The target is the bAvd-like domain-containing protein.

Target sequence: MAQYDNLPVFKAIYDLLLEVYQRTRNVPRDLRYTLVQDLKNELLDLMVLVYQANGQREKEPLLRKSLEVFMYVRLRIRLLKDMHHLSIPQFAQLCLKTESISKQLTAWHKYSQKVANEEGKDTETKV

Starting nanobody binder, numbered sequentially along its chain: QVQLQESGGGLVQAGGSLRLSCTTSGLTFSDYILSWFRQAPGEEREFVGAISWSSGSTDYADSVKGRFTISRDNAKNTFYLQMNSLKTEDTAVYYCAALNLDFFLLDGDLIYWGQGTQVTVSS

Folding the sequences together gives this model.
């Protein structure tokens, strides 16, 4: 509980999940059980991945996976817009949240790649 | 590369009008929504309105509907925010943006932003 306060991207994903719940209340049942359920589950998976990455030494594989899961999140939000289940103002507000998450994940992943490369260099030079 | 630049901000009295311009470059067909956002001090950035680049259809936040109009001039690669009946609560930095709909991006270029232009509405 208290540790998520020190992980801004975790809170950002949590806030996006809450807004998805609010914005999809009136989506038709067929989409709620398929597209929307998958979107919610992907957001939950993303929260777990970033939480796990925070607690691991080797962060890059988890953050790479996080970026891949986040691509599906973006795709499903766009599908909801294209299928007219989000208004343009609602879609734009979700885009603000997804941009914030994307910037944080991308920066963290880049840093994790830098750390992984430095550790790999040290290992290879110890012959 | 999508690049955006706002102009036309300034000081205006309540009830007045102001027109903002956003000049764009690097836009390609169909995968962008051209938008205006605003941010007041201490608040989060909020949506104001949008125009589809391809169809020209528009949509607005409830707080500005009926007072603000978005238009475009494709020959000049420019879109506009006409703000009428301005209120003191419209005071903010206004940003133009292109919302990128390309879902194959793995990293973080989801929104292309302009630099922002200050609009101040005095009573």
């Amino acid at each position: 509980m208290a540790q998520y306060d020190n992980l801004p991207v975790f809170k950002a994903i949590y806030d996006l999940l809450l807004e998805v719940y609010q914005r999809t209340r009136n989506v038709p049942r067929d989409l709620r059980y398929t597209l929307v359920q998958d979107l919610k589950n992907e957001l939950l998976d993303l929260m777990v991945l970033v939480y796990q990455a925070n607690g691991q030494r080797e962060k890059e594989p988890l953050l790479r996976k996080s970026l891949e899961v986040f691509m599906y999140v973006r795709l499903r939000i766009r599908l909801l817009k294209d299928m007219h289940h989000l208004s343009i103002p609602q879609f734009a507000q979700l885009c603000l949240k997804t941009e914030s998450i994307s910037k944080q994940l991308t920066a963290w992943h880049k840093y994790s790649q830098k750390v992984a490369n430095e550790e790999g260099k040290d290992t290879e030079t110890k012959v | 590369q999508v690049q955006l630049q706002e102009s036309g901000g300034g000081l205006v009295q309540a009830g007045g009008s102001l027109r903002l311009s956003c000049t764009t470059s690097g836009l390609t067909f169909s995968d962008y929504i051209l938008s205006w956002f605003r941010q007041a001090p201490g608040e989060e950035r909020e949506f104001v309105g949008a125009i589809s680049w391809s169809s020209g259809s528009t949509d607005y936040a409830d707080s500005v509907k009926g007072r603000f109009t978005i238009s475009r001039d494709n020959a000049k690669n420019t879109f506009y925010l006409q703000m009428n009946s301005l209120k003191t609560e419209d005071t903010a930095v206004y940003y133009c943006a292109a919302l990128n709909l390309d879902f194959f991006l793995l990293d973080g270029d989801l929104i292309y932003w302009g630099q922002g232009t200050q609009v101040t509405v005095s009573s």

All structures and changes in binding here come from prediction, not measurement.

## Positions 33 and 106

Q: If the binder carried I33Y and L106F, would its predicted binding get stronger?

A: Yes, it would. In CDR1, Y33 keeps the isoleucine's contacts with target I88 and F91 and also reaches K81. In CDR3, F106 rests against target M71, as the leucine did. Larger rings may cover these helical surfaces better, though either mutation could be responsible. This variant becomes the reference.

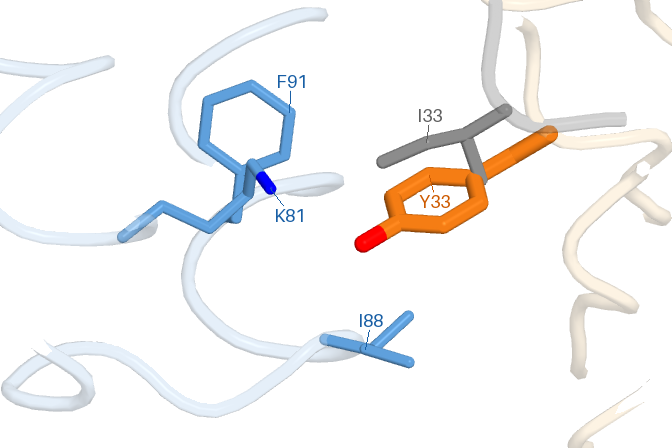
I33Y beside target K81, I88 and F91, with the old side chain gray, the new one orange and target residues blue. In every panel, a dashed line is a polar contact in that particular model; the text follows the consensus of the predictions, so the two can differ.

## Positions 59 and 106

Q: Are D59M and F106W tolerated without loss of predicted affinity?

A: No, predicted affinity drops. In CDR2, M59 keeps target I88 but loses the aspartate's contact with P89. W106 adds target L75 to M71, while binder Y33 leaves K81. The indole's extra reach apparently fails to offset these losses. The reference stays.

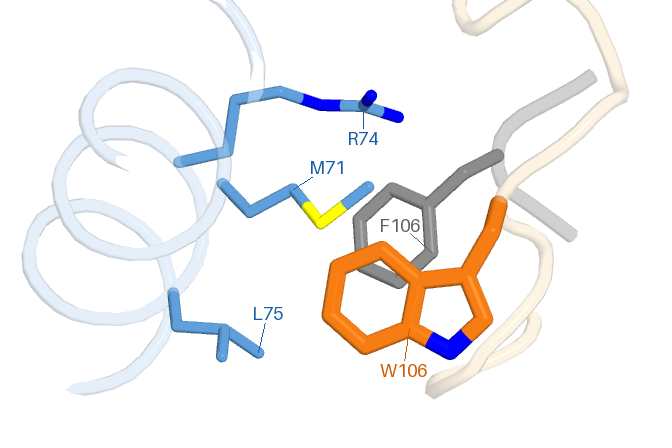
F106W with target M71, R74 and L75.

## Positions 103 and 107

Q: How would you characterise the impact of F103G and D107Y on the modelled bound state?

A: It is stabilised. Glycine gives up the phenylalanine's contact with target R78 and only grazes R74. Y107 brushes target M71 and R74, where the aspartate had no steady partner. Meanwhile, binder F104 gains target R74 and I77, and binder L101 gains K81. Removing a ring may let CDR3 settle closer, although the tyrosine could also contribute. Both mutations join the reference.

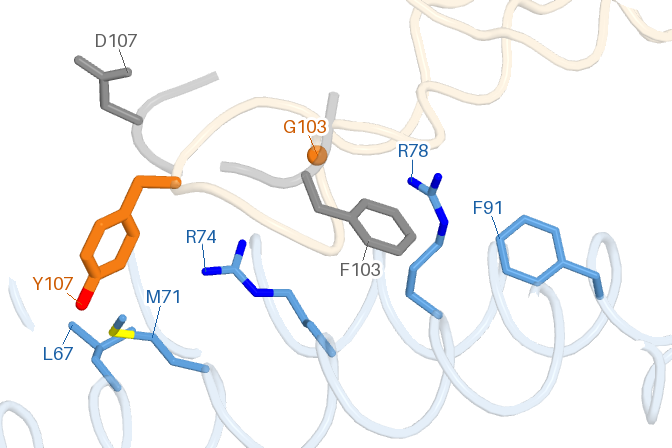
F103G and D107Y with target M71, R74 and R78.

## Positions 108 and 111

Q: Up, down or flat: how does the G108N, I111L variant affect predicted binding?

A: Down, sharply. N108 skims target R74, as the glycine did. L111 keeps target C95 and E99 but loses L96, and binder F104 loses target I77, C95 and T98. Different branching at 111, or a stiffer backbone at 108, may displace CDR3. Neither mutation is kept.

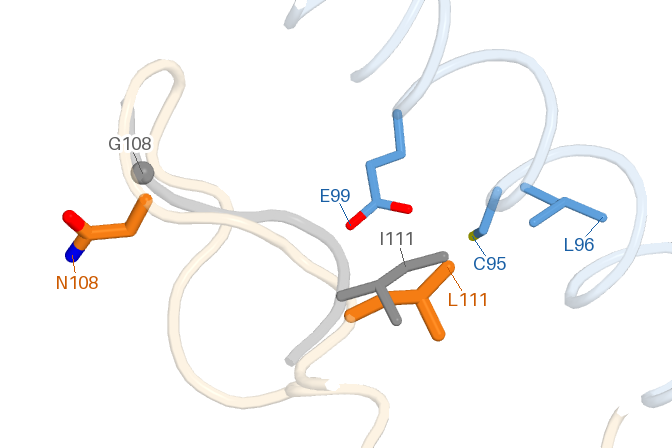
I111L and G108N with target C95, L96 and E99.

## Positions 59 and 103

Q: What change in predicted affinity results from D59E and G103K?

A: Predicted affinity falls steeply. E59 preserves the contacts with target I88 and P89. K103 finds no steady partner, and binder F104 and L110 both lose target T98. A positive charge near target R74 and R78 may be unwelcome, though the lysine is not tested alone. The reference stands.

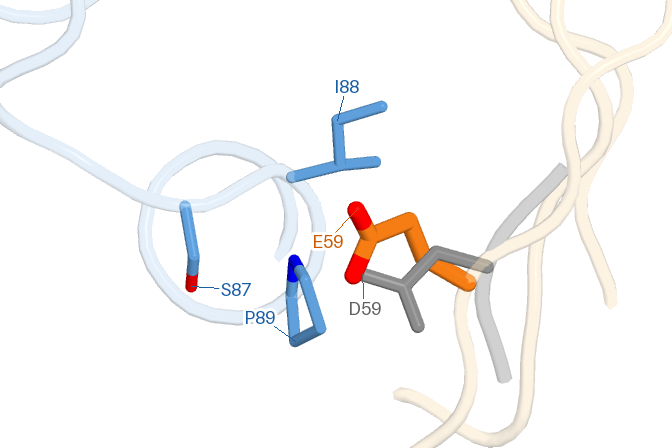
D59E with target S87, I88 and P89.

## Positions 104 and 105

Q: If the binder carried F104A and L105Q, would it be expected to bind more strongly?

A: No, it would be expected to weaken. F104 nestles among target R74, I77, R78, F91, C95 and T98, whereas alanine holds none of them. Position 105 trades contact with target R78 for a backbone hydrogen bond to R74, probably poor compensation for the missing ring. The variant is dropped.

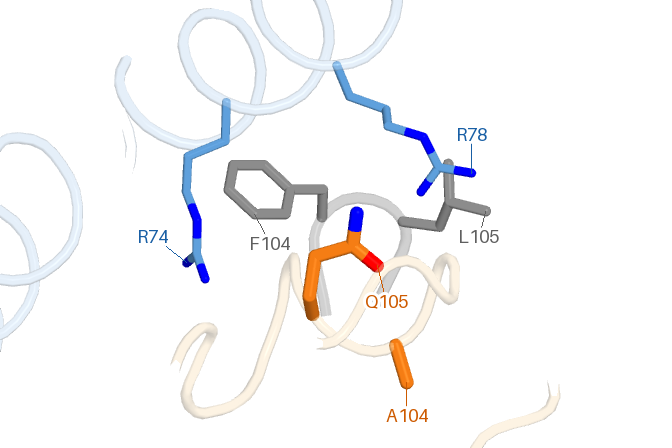
F104A and L105Q with target R74 and R78, the old binder laid onto the new pose.

## Positions 103 and 111

Q: Are G103Y and I111L tolerated without loss of computed affinity?

A: No, much computed affinity is lost. Y103 offers only the glancing contact with target R74 that glycine made. L111 again lets go of target L96, and binder F104 again loses I77 and C95. The repetition casts suspicion on I111L, though bulk at 103 may also interfere. The reference is unchanged.

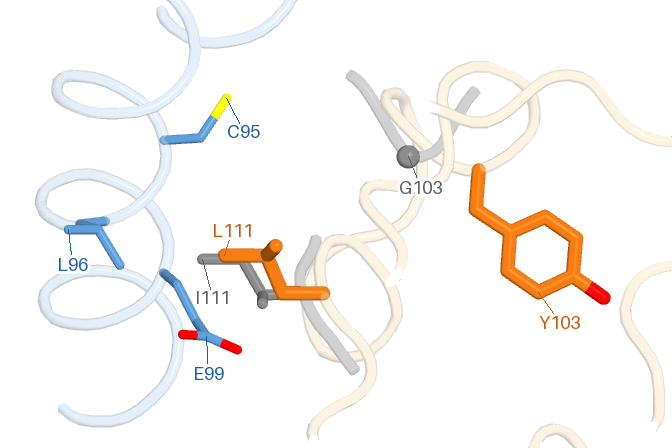
I111L and G103Y with target C95, L96 and E99.

## Positions 102 and 104

Q: What do D102Y and F104W do to the modelled bound state?

A: They destabilise it. D102 forms a salt bridge with target R78, which uncharged tyrosine can merely lean against. W104 retains none of the phenylalanine's steady contacts, suggesting that the indole is too large for that site. Neither mutation is adopted.

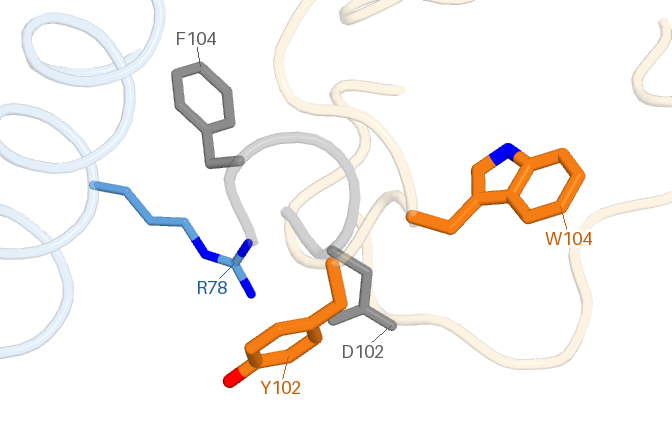
F104W and D102Y with target R78, the old binder laid onto the new pose.

## Positions 29 and 57

Q: Does predicted binding go up, go down or stay flat with F29A and S57R?

A: Up. Position 29, in CDR1, has no steady target contact before or after. In CDR2, R57 touches target I88 as lightly as the serine did. The contacts do not explain the gain. This variant is the new reference.

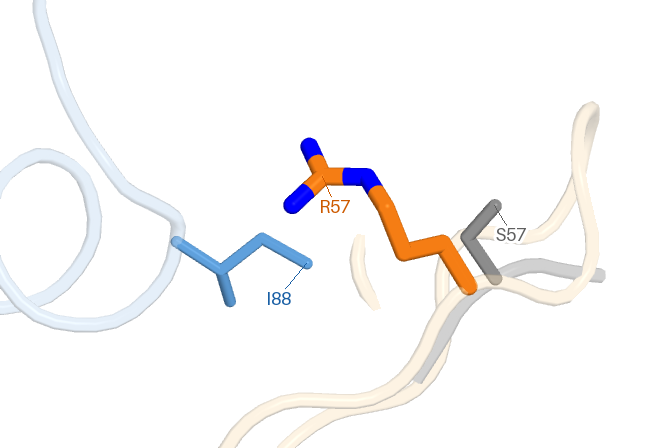
S57R with target I88.

## Positions 33 and 110

Q: How does predicted affinity respond to Y33V and L110F?

A: It falls heavily. Valine loses the tyrosine's contact with target F91 and scarcely reaches I88. F110 adds target C95 to the leucine's T98 and E99, but binder F106 comes away from target M71, R74 and L75. Valine may be too short, and the new ring may push CDR3 out of place. The reference holds.

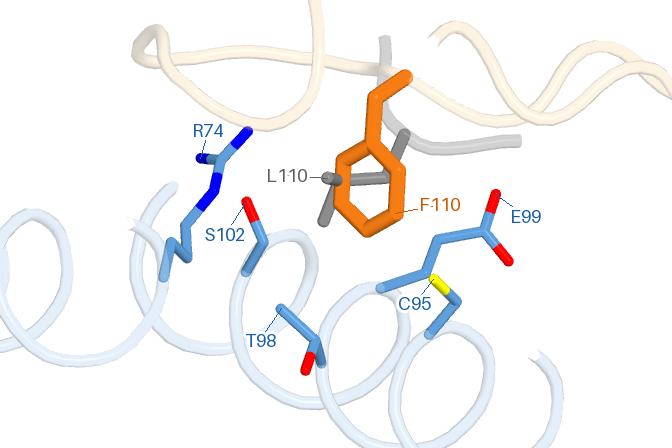
L110F with target C95, T98 and E99.

## Positions 57 and 101

Q: Would R57Y and L101P make predicted binding stronger?

A: No, it would stay about the same. Y57 sits more fully against target I88 than the arginine does. P101 preserves the leucine's backbone hydrogen bond to target R78 and its contacts with K81 and F91, so the loop seems to accept proline here. The reference is retained.

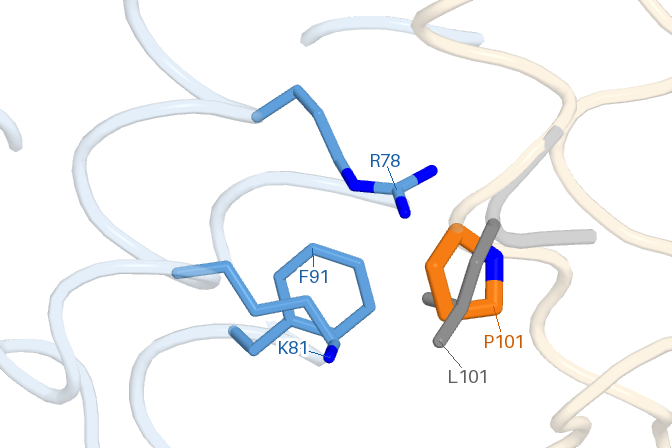
L101P with target R78, K81 and F91.

## Positions 106 and 110

Q: Can the binder take F106E and L110F without losing predicted affinity?

A: No, the predicted loss is large. F106 lies across target M71, R74 and L75, while E106 makes only a backbone hydrogen bond to R74. A carboxylate probably suits this largely greasy patch poorly. F110 again adds target C95, and again belongs to a much weaker variant. Both mutations are discarded.

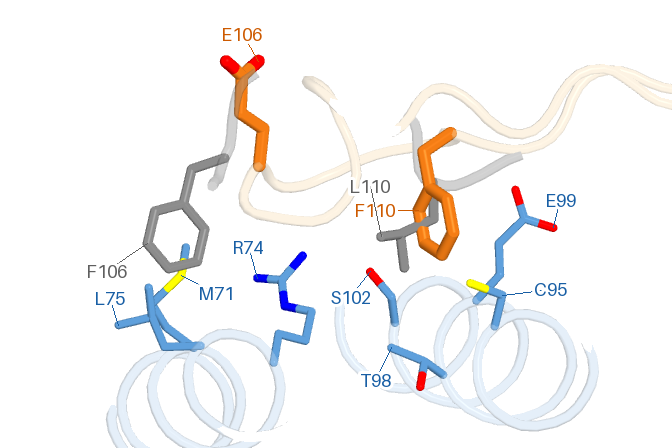
L110F and F106E with target M71, R74, L75, C95, T98 and E99.

## Positions 104 and 106

Q: How do F104Y and F106N affect the computed bound state?

A: It is strongly destabilised. Y104 keeps target R74, R78 and F91 but loses I77, C95 and T98, perhaps because its hydroxyl has no room. Small, polar N106 loses target L75 and only brushes M71 and R74. The reference keeps both phenylalanines.

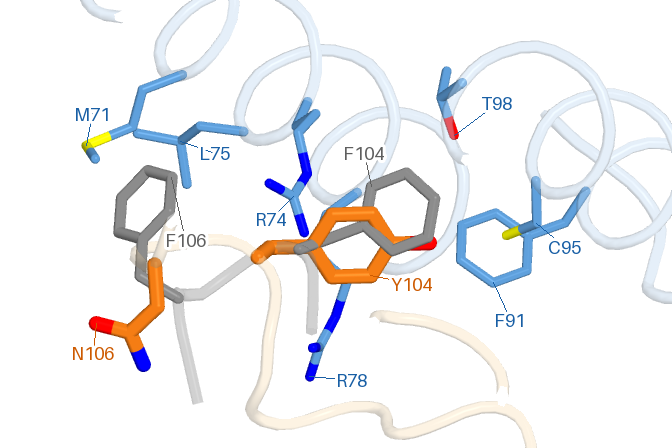
F104Y and F106N with target M71, R74, L75, R78, F91, C95 and T98.

## Positions 99 and 110

Q: Up, down or flat: where do L99I and L110G send predicted binding?

A: Down. Binder I99 contacts target A92 and C95, just as the leucine does. G110 has no side chain to reach target T98 and E99, the likelier cause. Binder D109 also ends up near the like-charged target E99. The variant is set aside.

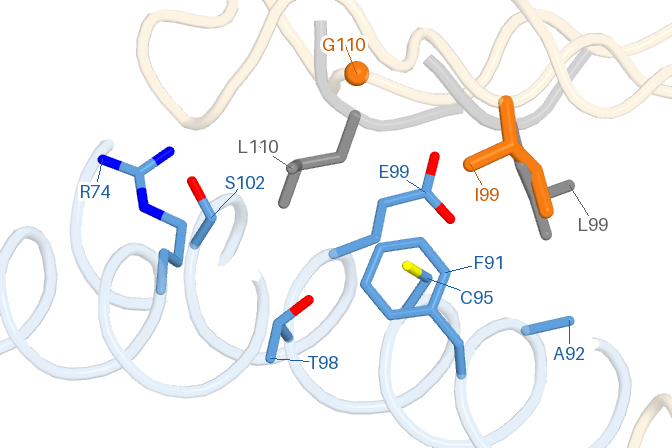
L99I and L110G with target A92, C95, T98 and E99.

## Positions 33 and 111

Q: What happens to predicted affinity with Y33I and I111N?

A: It falls sharply, and the variant has no reliable pose from which to read contacts. In the reference, Y33 covers target I88 and F91, and I111 covers C95, L96 and E99. The starting binder does dock with I33, so polar N111 is the more plausible culprit. The reference remains.

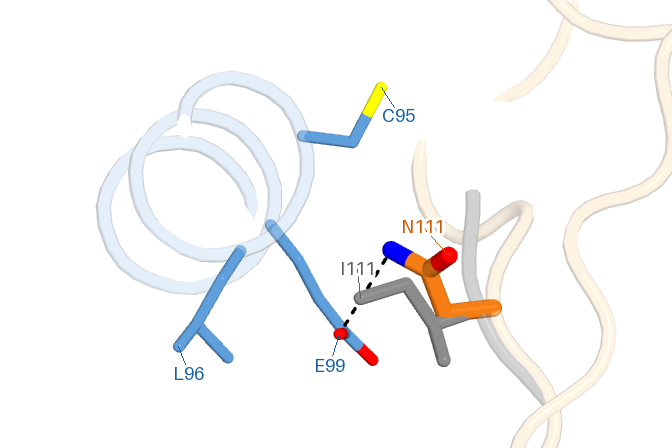
I111N with target C95, L96 and E99.

## Positions 102 and 105

Q: If the binder carried D102G and L105I, would its modelled binding strengthen?

A: No, it would weaken greatly. D102 only grazes target R78 in this reference, as does G102. Position 105 shifts from target R78 to R74, binder L101 loses K81, and binder F104 loses I77 and T98. Added flexibility or altered branching may unseat the loop. Neither mutation is carried forward.

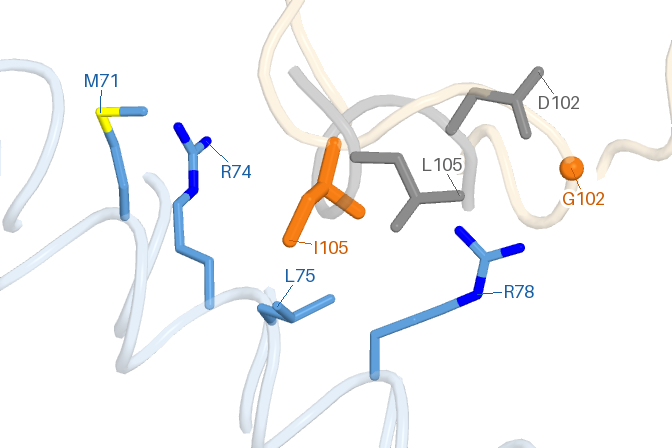
L105I and D102G with target R74 and R78.

## What the predictions favor

The best design carries F29A, I33Y, S57R, F103G, L106F and D107Y. It is predicted to bind far better than the start, with a confidently modelled interface.

Final sequence: QVQLQESGGGLVQAGGSLRLSCTTSGLTASDYYLSWFRQAPGEEREFVGAISWSSGRTDYADSVKGRFTISRDNAKNTFYLQMNSLKTEDTAVYYCAALNLDGFLFYGDLIYWGQGTQVTVSS

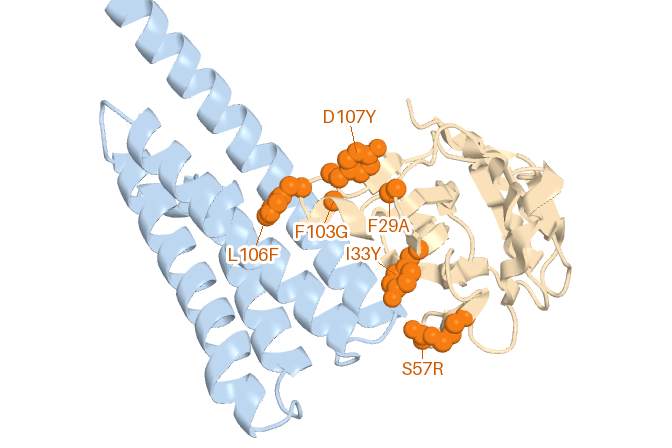
The final complex, with the target pale blue, the binder pale orange and side chains that differ from the start as orange spheres.

The predictions favor a largely hydrophobic CDR3 laid against the target's helices. At its centre is binder F104, among target R74, I77, R78, F91, C95 and T98. Phenylalanine also suits binder position 106, over target M71, R74 and L75. Binder L110 and I111 supply aliphatic cover for the target's C95 to E99 stretch, with glycine favored at binder position 103 and leucine or proline accepted at 101.

Outside CDR3, tyrosine at binder position 33 is favored against target I88 and F91, with binder D59 beside I88 and P89. From the framework, F47 meets target P89 and A92, and W113 contacts L96 and hydrogen-bonds to E99, though neither is varied.

Since mutations come in pairs, individual blame remains an inference. The predictions argue against replacing binder F104, putting polar residues at 106 or 111, placing lysine or tyrosine at 103, or changing the shape of L110 or I111. They also discourage buying a new contact at the cost of those made by F104 and F106.